The binder covers a broad surface of a transposase from Erysipelotrichaceae, where several helices and their connecting loops present a mix of charged, polar and nonpolar side chains. It is a minibinder of 77 residues, folded into three helices.

Target sequence, possibly a single domain of the protein: MGKRKLYKADLIEMNERRKEGATLRELSKAYGVRKEIVKYHLRLMDLHGYAILRESNNRKYPKEIKEQAVKEVLEEKHSIGRTALKYGLPSKSMLSRWIVNYEENDGNLIEKRRGRPRKQIENTAEKGHKKIP

Starting binder: SEEDDEEDRRDNRMLLRIYARYMRLKADGNASPAEVRRARMRIRRFLAMVMARNRQAERLRGVNDPEMEALIEAYLQ

Every structure and outcome here is a computed view of the interface, and none comes from an experiment. Each round mutates the working design, meaning the best binder so far, and is judged against it.

## Round 1: L16R

Would the L16R variant be predicted to bind less well than the starting design? No, far better binding is predicted.

In the binder's first helix, leucine lies against the target's L74 and K77. Arginine keeps the K77 contact and hydrogen-bonds to the backbone of target V73, suggesting that this spot suits a hydrogen-bond donor. The binder also shifts, so the gain may not be purely local. L16R enters the working design.

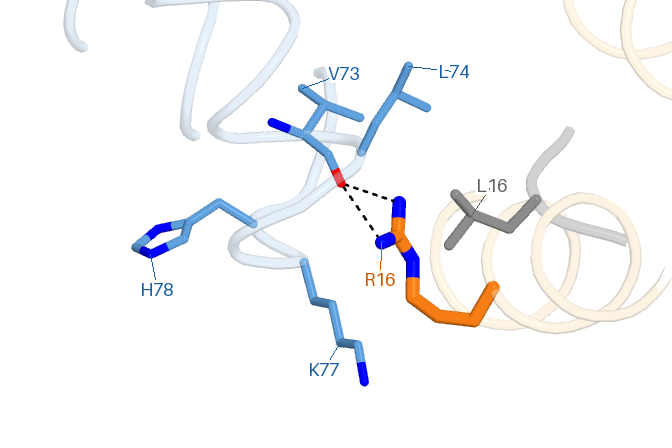
L16R beside target V73, L74, K77 and H78, with the old side chain in gray, the new one in orange and target residues in blue. Dashes in these pictures mark polar contacts in a single prediction; the text counts only contacts that most of the models share.

## Round 2: R61M

May I ask whether R61M is bad news for predicted binding? No, the prediction is good news.

In the second helix, arginine touches the target's H41 and P90 and hydrogen-bonds to its backbone at I52. Methionine gives up that bond but keeps H41 and P90 and adds target L44 and L53. This largely nonpolar patch probably suits an uncharged, greasy side chain better. R61M is carried forward.

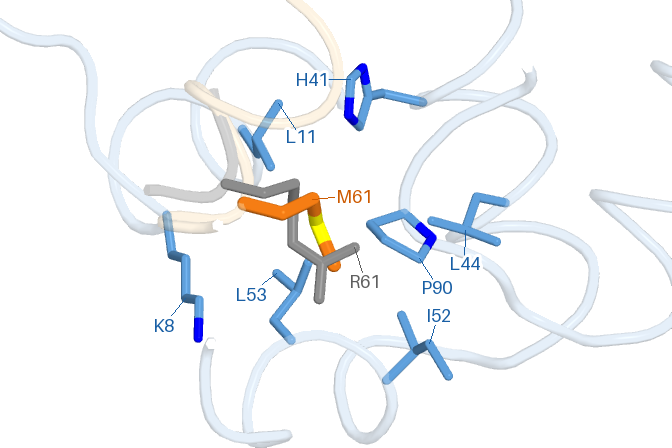
R61M among target H41, L44, I52, L53 and P90.

## Round 3: D8T/V50Y/V63L

How would you characterise the impact of D8T/V50Y/V63L on the bound state? The modelled complex is greatly destabilised.

Binder D8 hydrogen-bonds to target S79 and the G81 backbone, whereas threonine only grazes the surface. At position 50, a valine making little contact becomes a tyrosine pressed against target I80 and K92. Leucine at 63 keeps target P90 and adds N57, and the binder shifts. Lost bonds or added bulk could be responsible, and none of the mutations is kept.

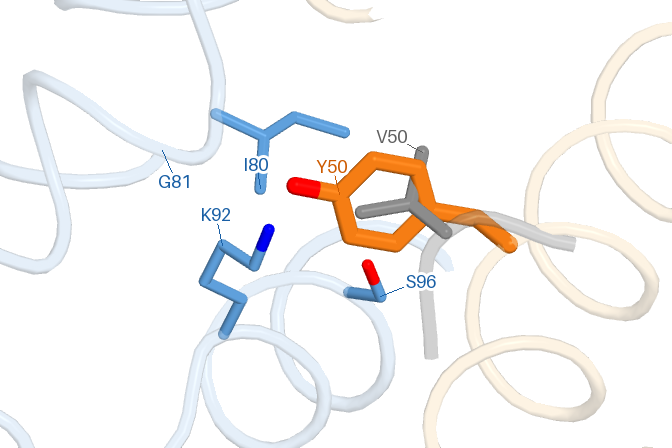
V50Y near target I80, G81, K92 and S96.

## Round 4: D4H/D8K/R40L

Is D4H/D8K/R40L expected to reduce how well the binder holds onto the target? Yes, the predicted hold is greatly reduced.

In the working design, binder D4 hydrogen-bonds through its backbone to target K39, D8 bonds to target S79 and G81, and R40 bonds to the backbone of target E103. The variant cannot be placed reliably on the target, so its contacts are unknown. Reversing the charge at position 8, near target K92, is one possible cause. The variant is set aside.

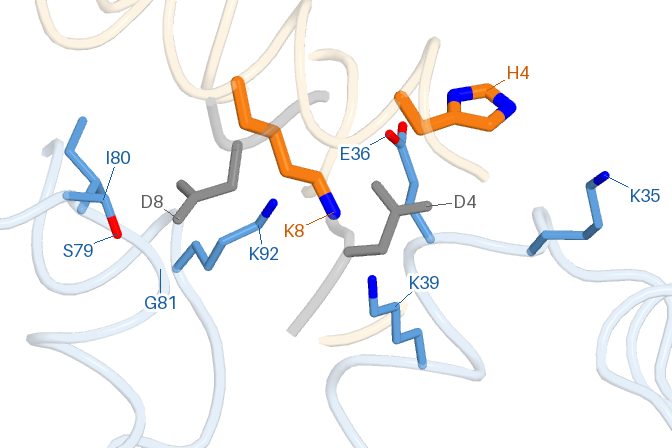
D8K and D4H with target K35, E36, K39, S79, G81 and K92.

## Round 5: E58M

Is it true, as my colleague thinks, that the E58M variant is predicted to bind more poorly than the working design? No, predicted binding is comparable.

This second-helix glutamate hydrogen-bonds to target S91 and the M94 backbone. Methionine instead lies against the target's P90, S91, S93 and M94. The extra packing seems to offset the lost bonds, and the working design is unchanged.

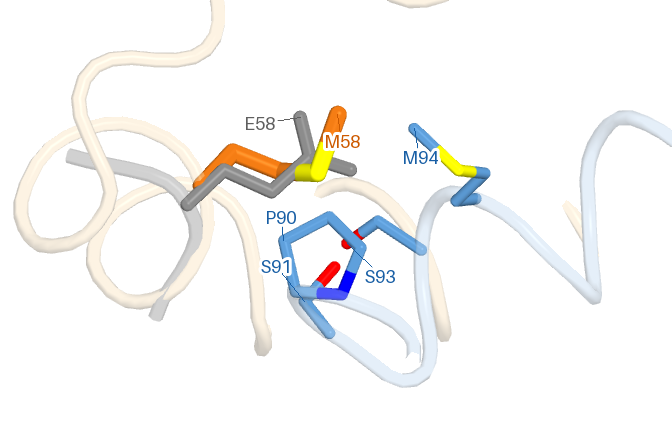
E58M beside target P90, S91, S93 and M94.

## Round 6: N12T

What is your best estimate: does N12T strengthen, weaken or preserve predicted binding? It weakens binding sharply, by the computed estimate.

Both side chains rest on target S79 from the first helix, and threonine even adds a hydrogen bond to the target backbone at I80. These local contacts do not explain the result. The cost may lie in the second helix, where binder N54, A57 and E58 lose hydrogen bonds to the target. Asparagine stays.

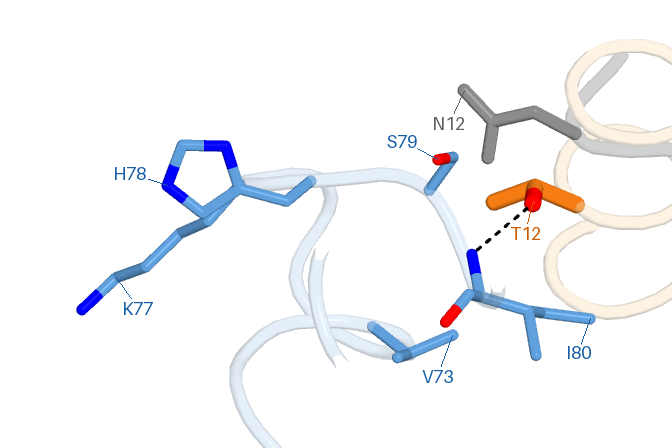
N12T near target K77, H78, S79 and I80.

## Round 7: R53Q

Would the R53Q variant be expected to bind less well than the working design? No, comparable binding is predicted.

Either residue hydrogen-bonds to target R34 through the backbone of the binder's second helix, which may be why the side chain matters little. Removing a positive charge near that arginine brings no evident benefit, and the mutation is not kept.

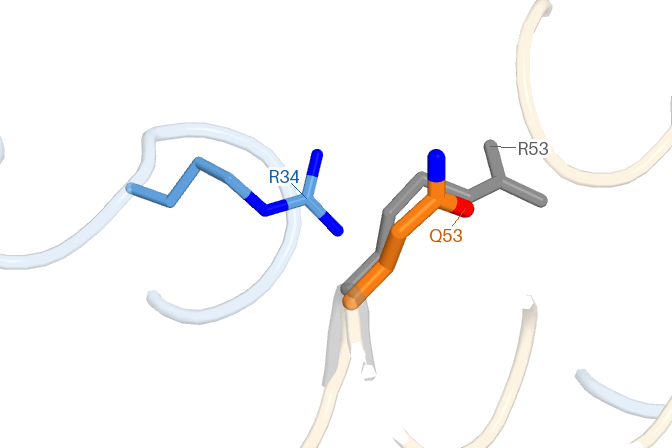
R53Q next to target R34.

## Round 8: M51S

If you don't mind my asking, is M51S bad news for modelled binding? Yes, it is predicted to be bad news.

From the middle of the second helix, methionine spreads across target S93, S96 and R97. Serine keeps the backbone hydrogen bond and packing at S93 but falls short of the others. Binder E67 and L71 also lose touch with target R97, so the long side chain may help organise this patch. Methionine stays.

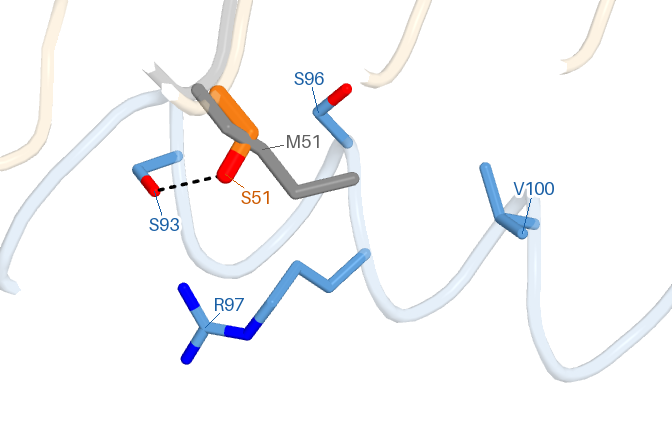
M51S facing target S93, S96, R97 and V100.

## Round 9: D5F

How would you characterise the impact of D5F on the bound state? Its predicted stability is essentially unaltered.

In the binder's opening loop, aspartate only brushes target K39, R43 and K92. Phenylalanine settles against R43, and binder D8 gains a salt bridge to target K92. Packing from a presumably flexible end may be worth little. D5F is not adopted.

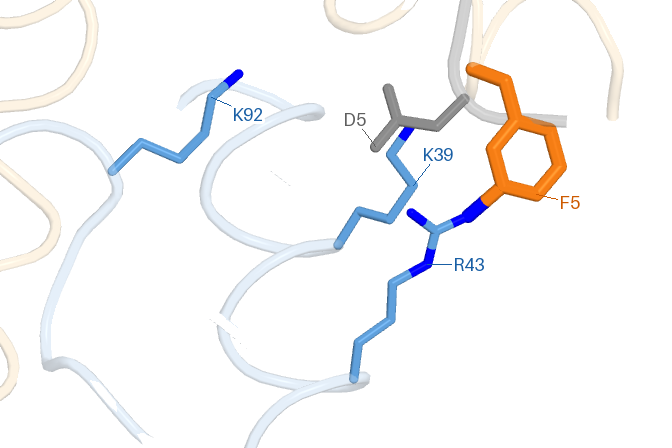
D5F with target K39, R43 and K92.

## Round 10: D8E

Does D8E loosen the binder's predicted hold on the target? No, the modelled hold is about the same.

Glutamate preserves this first-helix position's hydrogen bonds to target S79 and the G81 backbone. It adds a bond to the backbone of target I80 and a salt bridge with target K92, without a net gain. Either acidic side chain appears to satisfy this site, and aspartate remains.

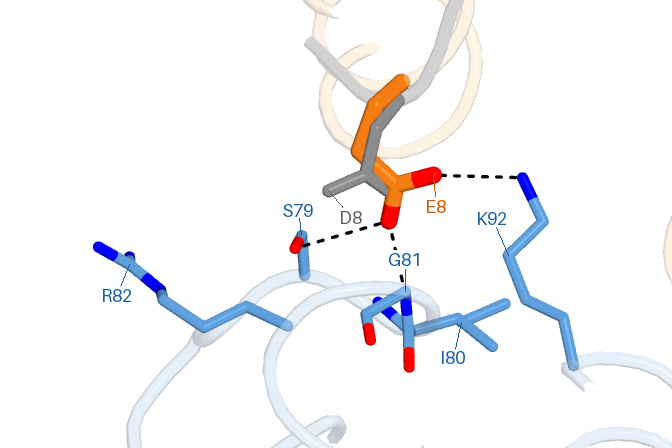
D8E beside target S79, I80, G81, R82 and K92.

## Round 11: L47S

My colleague thinks the L47S variant is expected to bind more poorly than the working design; do you agree? Yes, the prediction sides with your colleague.

Leucine in the second helix sits against target S96, I99 and V100, which serine scarcely reaches. A small polar side chain probably leaves this mostly nonpolar helix face poorly covered. Leucine is retained.

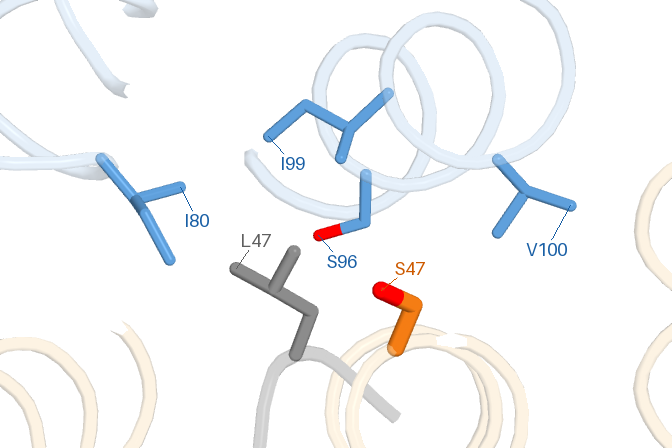
L47S opposite target I80, S96, I99 and V100.

## Round 12: R40Q/V50Y/M51Y

Could you estimate whether R40Q/V50Y/M51Y strengthens, weakens or preserves modelled binding? It is predicted to weaken binding greatly.

Glutamine at 40 loses arginine's hydrogen bond to the backbone of target E103. Tyrosine at 50 meets target I80, K92 and S96, where valine makes little contact. Tyrosine at 51 still touches target S93 and R97 but loses methionine's S96 contact and backbone bond to S93. The binder shifts, perhaps because adjacent rings crowd the interface, though no single mutation can be blamed. All are discarded.

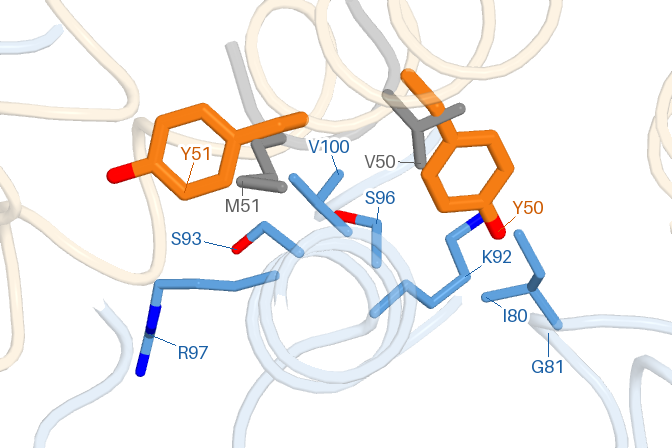
M51Y and V50Y among target I80, K92, S93, S96 and R97.

## Round 13: A57R

Would the A57R variant be expected to bind less well than the working design? Yes, much weaker binding is predicted.

This second-helix alanine nestles against target S91, and its backbone hydrogen-bonds to target H41. Arginine instead lies against target I37 and R34, bringing positive charges together. The binder shifts, losing the salt bridge from its E7 to target R34 and the bond from its D8 to target S79. Both size and charge plausibly contribute, and alanine stays.

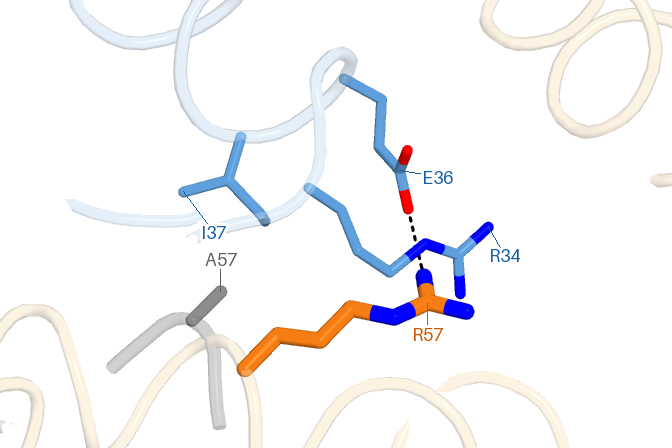
A57R near target R34, E36 and I37, with the old binder laid onto the new pose.

## Round 14: M61Q

May I ask whether M61Q is bad news for predicted binding? Yes, the computed outcome is bad news.

Glutamine keeps contact with target H41 and P90, hydrogen-bonds to H41, and bonds through its backbone to target N57. However, it loses methionine's packing against target L44 and L53. Arginine also misses those leucines, which supports the inference that nonpolar contact matters more here than hydrogen bonding. Methionine is retained.

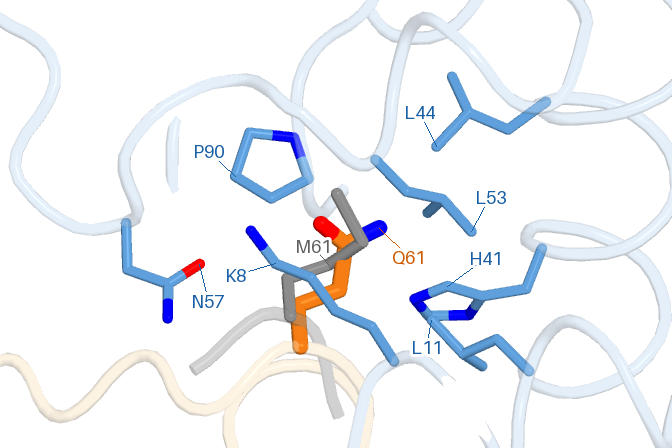
M61Q among target H41, L44, L53, N57 and P90.

## Round 15: R16Q

How would you characterise the impact of R16Q on the bound state? The modelled complex is about as stable as before.

Glutamine rests on target K77 as arginine does. It also hydrogen-bonds to the backbone of target V73, a bond arginine makes in some of the modelled complexes. Since glutamine matches arginine and leucine trails it, polarity seems more important than positive charge. The working design keeps arginine.

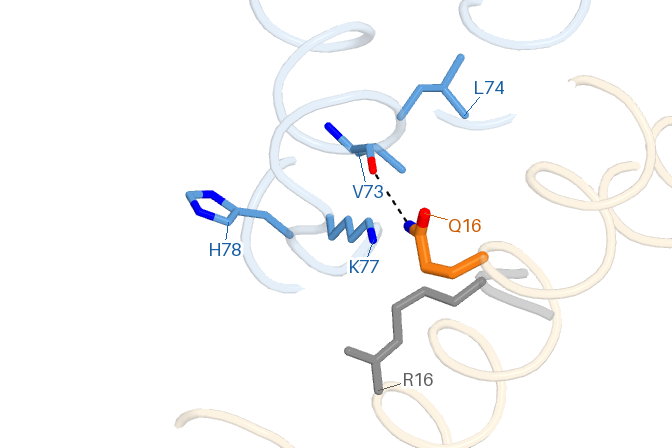
R16Q beside target V73, L74, K77 and H78.

## Round 16: R40Y/V50T/Y75K

Is R40Y/V50T/Y75K expected to reduce how well the binder holds onto the target? Yes, the predicted hold is reduced.

Tyrosine at 40 leans on target E103 without arginine's hydrogen bond, while threonine at 50, like valine, only skims target S93 and S96. In the third helix, Y75K trades a hydrogen bond to target E104 for a salt bridge with target E16 and contact with target Y50. The binder shifts, and its D8 loses the bonds to target S79 and G81. The individual effects cannot be separated, and the set is dropped.

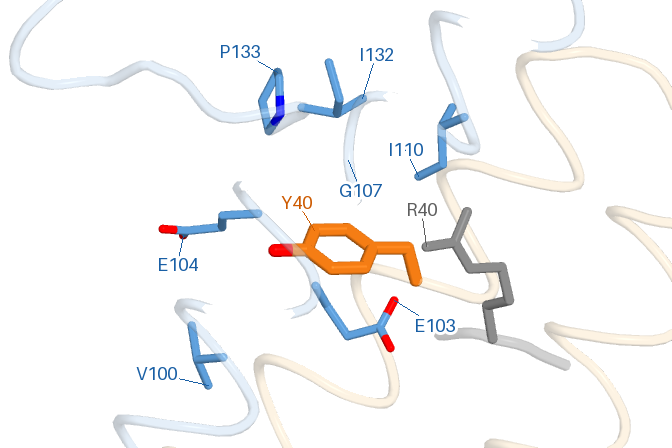
R40Y near target V100, E103, E104 and I110.

## Round 17: I43L/E58M/L60I

Is it true, as my colleague thinks, that the I43L/E58M/L60I variant is expected to bind more poorly than the working design? No, it is predicted to bind more strongly.

All three positions lie in the second helix. Leucine at 43 just reaches target E103, where isoleucine has no steady contact. Methionine at 58 replaces glutamate's hydrogen bonds with packing against target P90, S91 and M94. Isoleucine at 60 touches target L6, L11, V33 and H41, just as leucine does. E58M alone is neutral, so the gain presumably involves the other mutations or the combination, but the contacts do not show how. The set is carried forward.

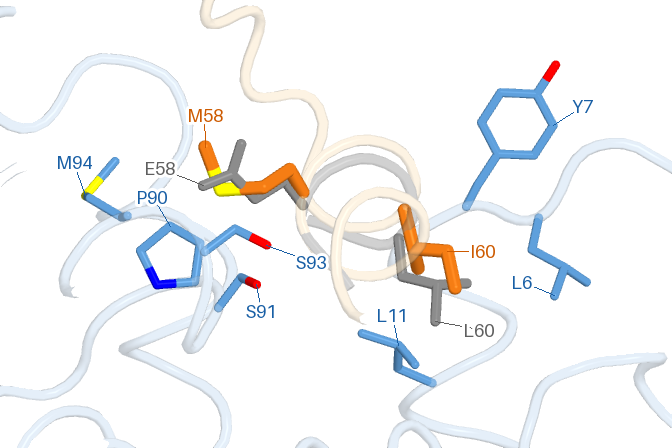
L60I and E58M with target L6, L11, P90, S91 and M94.

## The resulting design

The best design overall carries L16R/I43L/E58M/L60I/R61M. Its interface is modelled with confidence, and it is predicted to bind far better than the start.

Final binder: SEEDDEEDRRDNRMLRRIYARYMRLKADGNASPAEVRRARMRLRRFLAMVMARNRQAMRIMGVNDPEMEALIEAYLQ

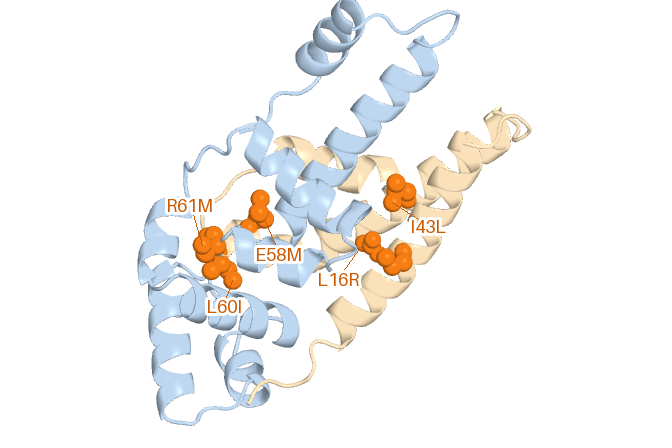
The whole final complex, with the target in pale blue, the binder in pale orange and the side chains that differ from the start as orange spheres.

## What this target wants

Along the binder's second helix, the predictions favour nonpolar side chains large enough to reach their partners: leucine at 47 against target I99 and V100, methionine at 51 across target S93, S96 and R97, and methionine at 61 by target H41, L53 and P90. A small residue suits position 57. Leucine at 43, methionine at 58 and isoleucine at 60 are favoured as a group.

On the first helix, the tested positions favour polar side chains. Arginine or glutamine at 16 can bond to the backbone of target V73, aspartate or glutamate at 8 engages target S79 and G81, and asparagine at 12 fares far better than threonine. Binder positions 5 and 53 tolerate the substitutions tried.

The predictions argue against serine at 47 or 51, arginine or glutamine at 61, and arginine at 57, near the target's own R34. Tyrosine at 50 and replacements for the binder's R40 also deserve caution, although they appear only alongside other mutations. Added contacts do not reliably improve predicted binding, especially when existing ones are lost elsewhere.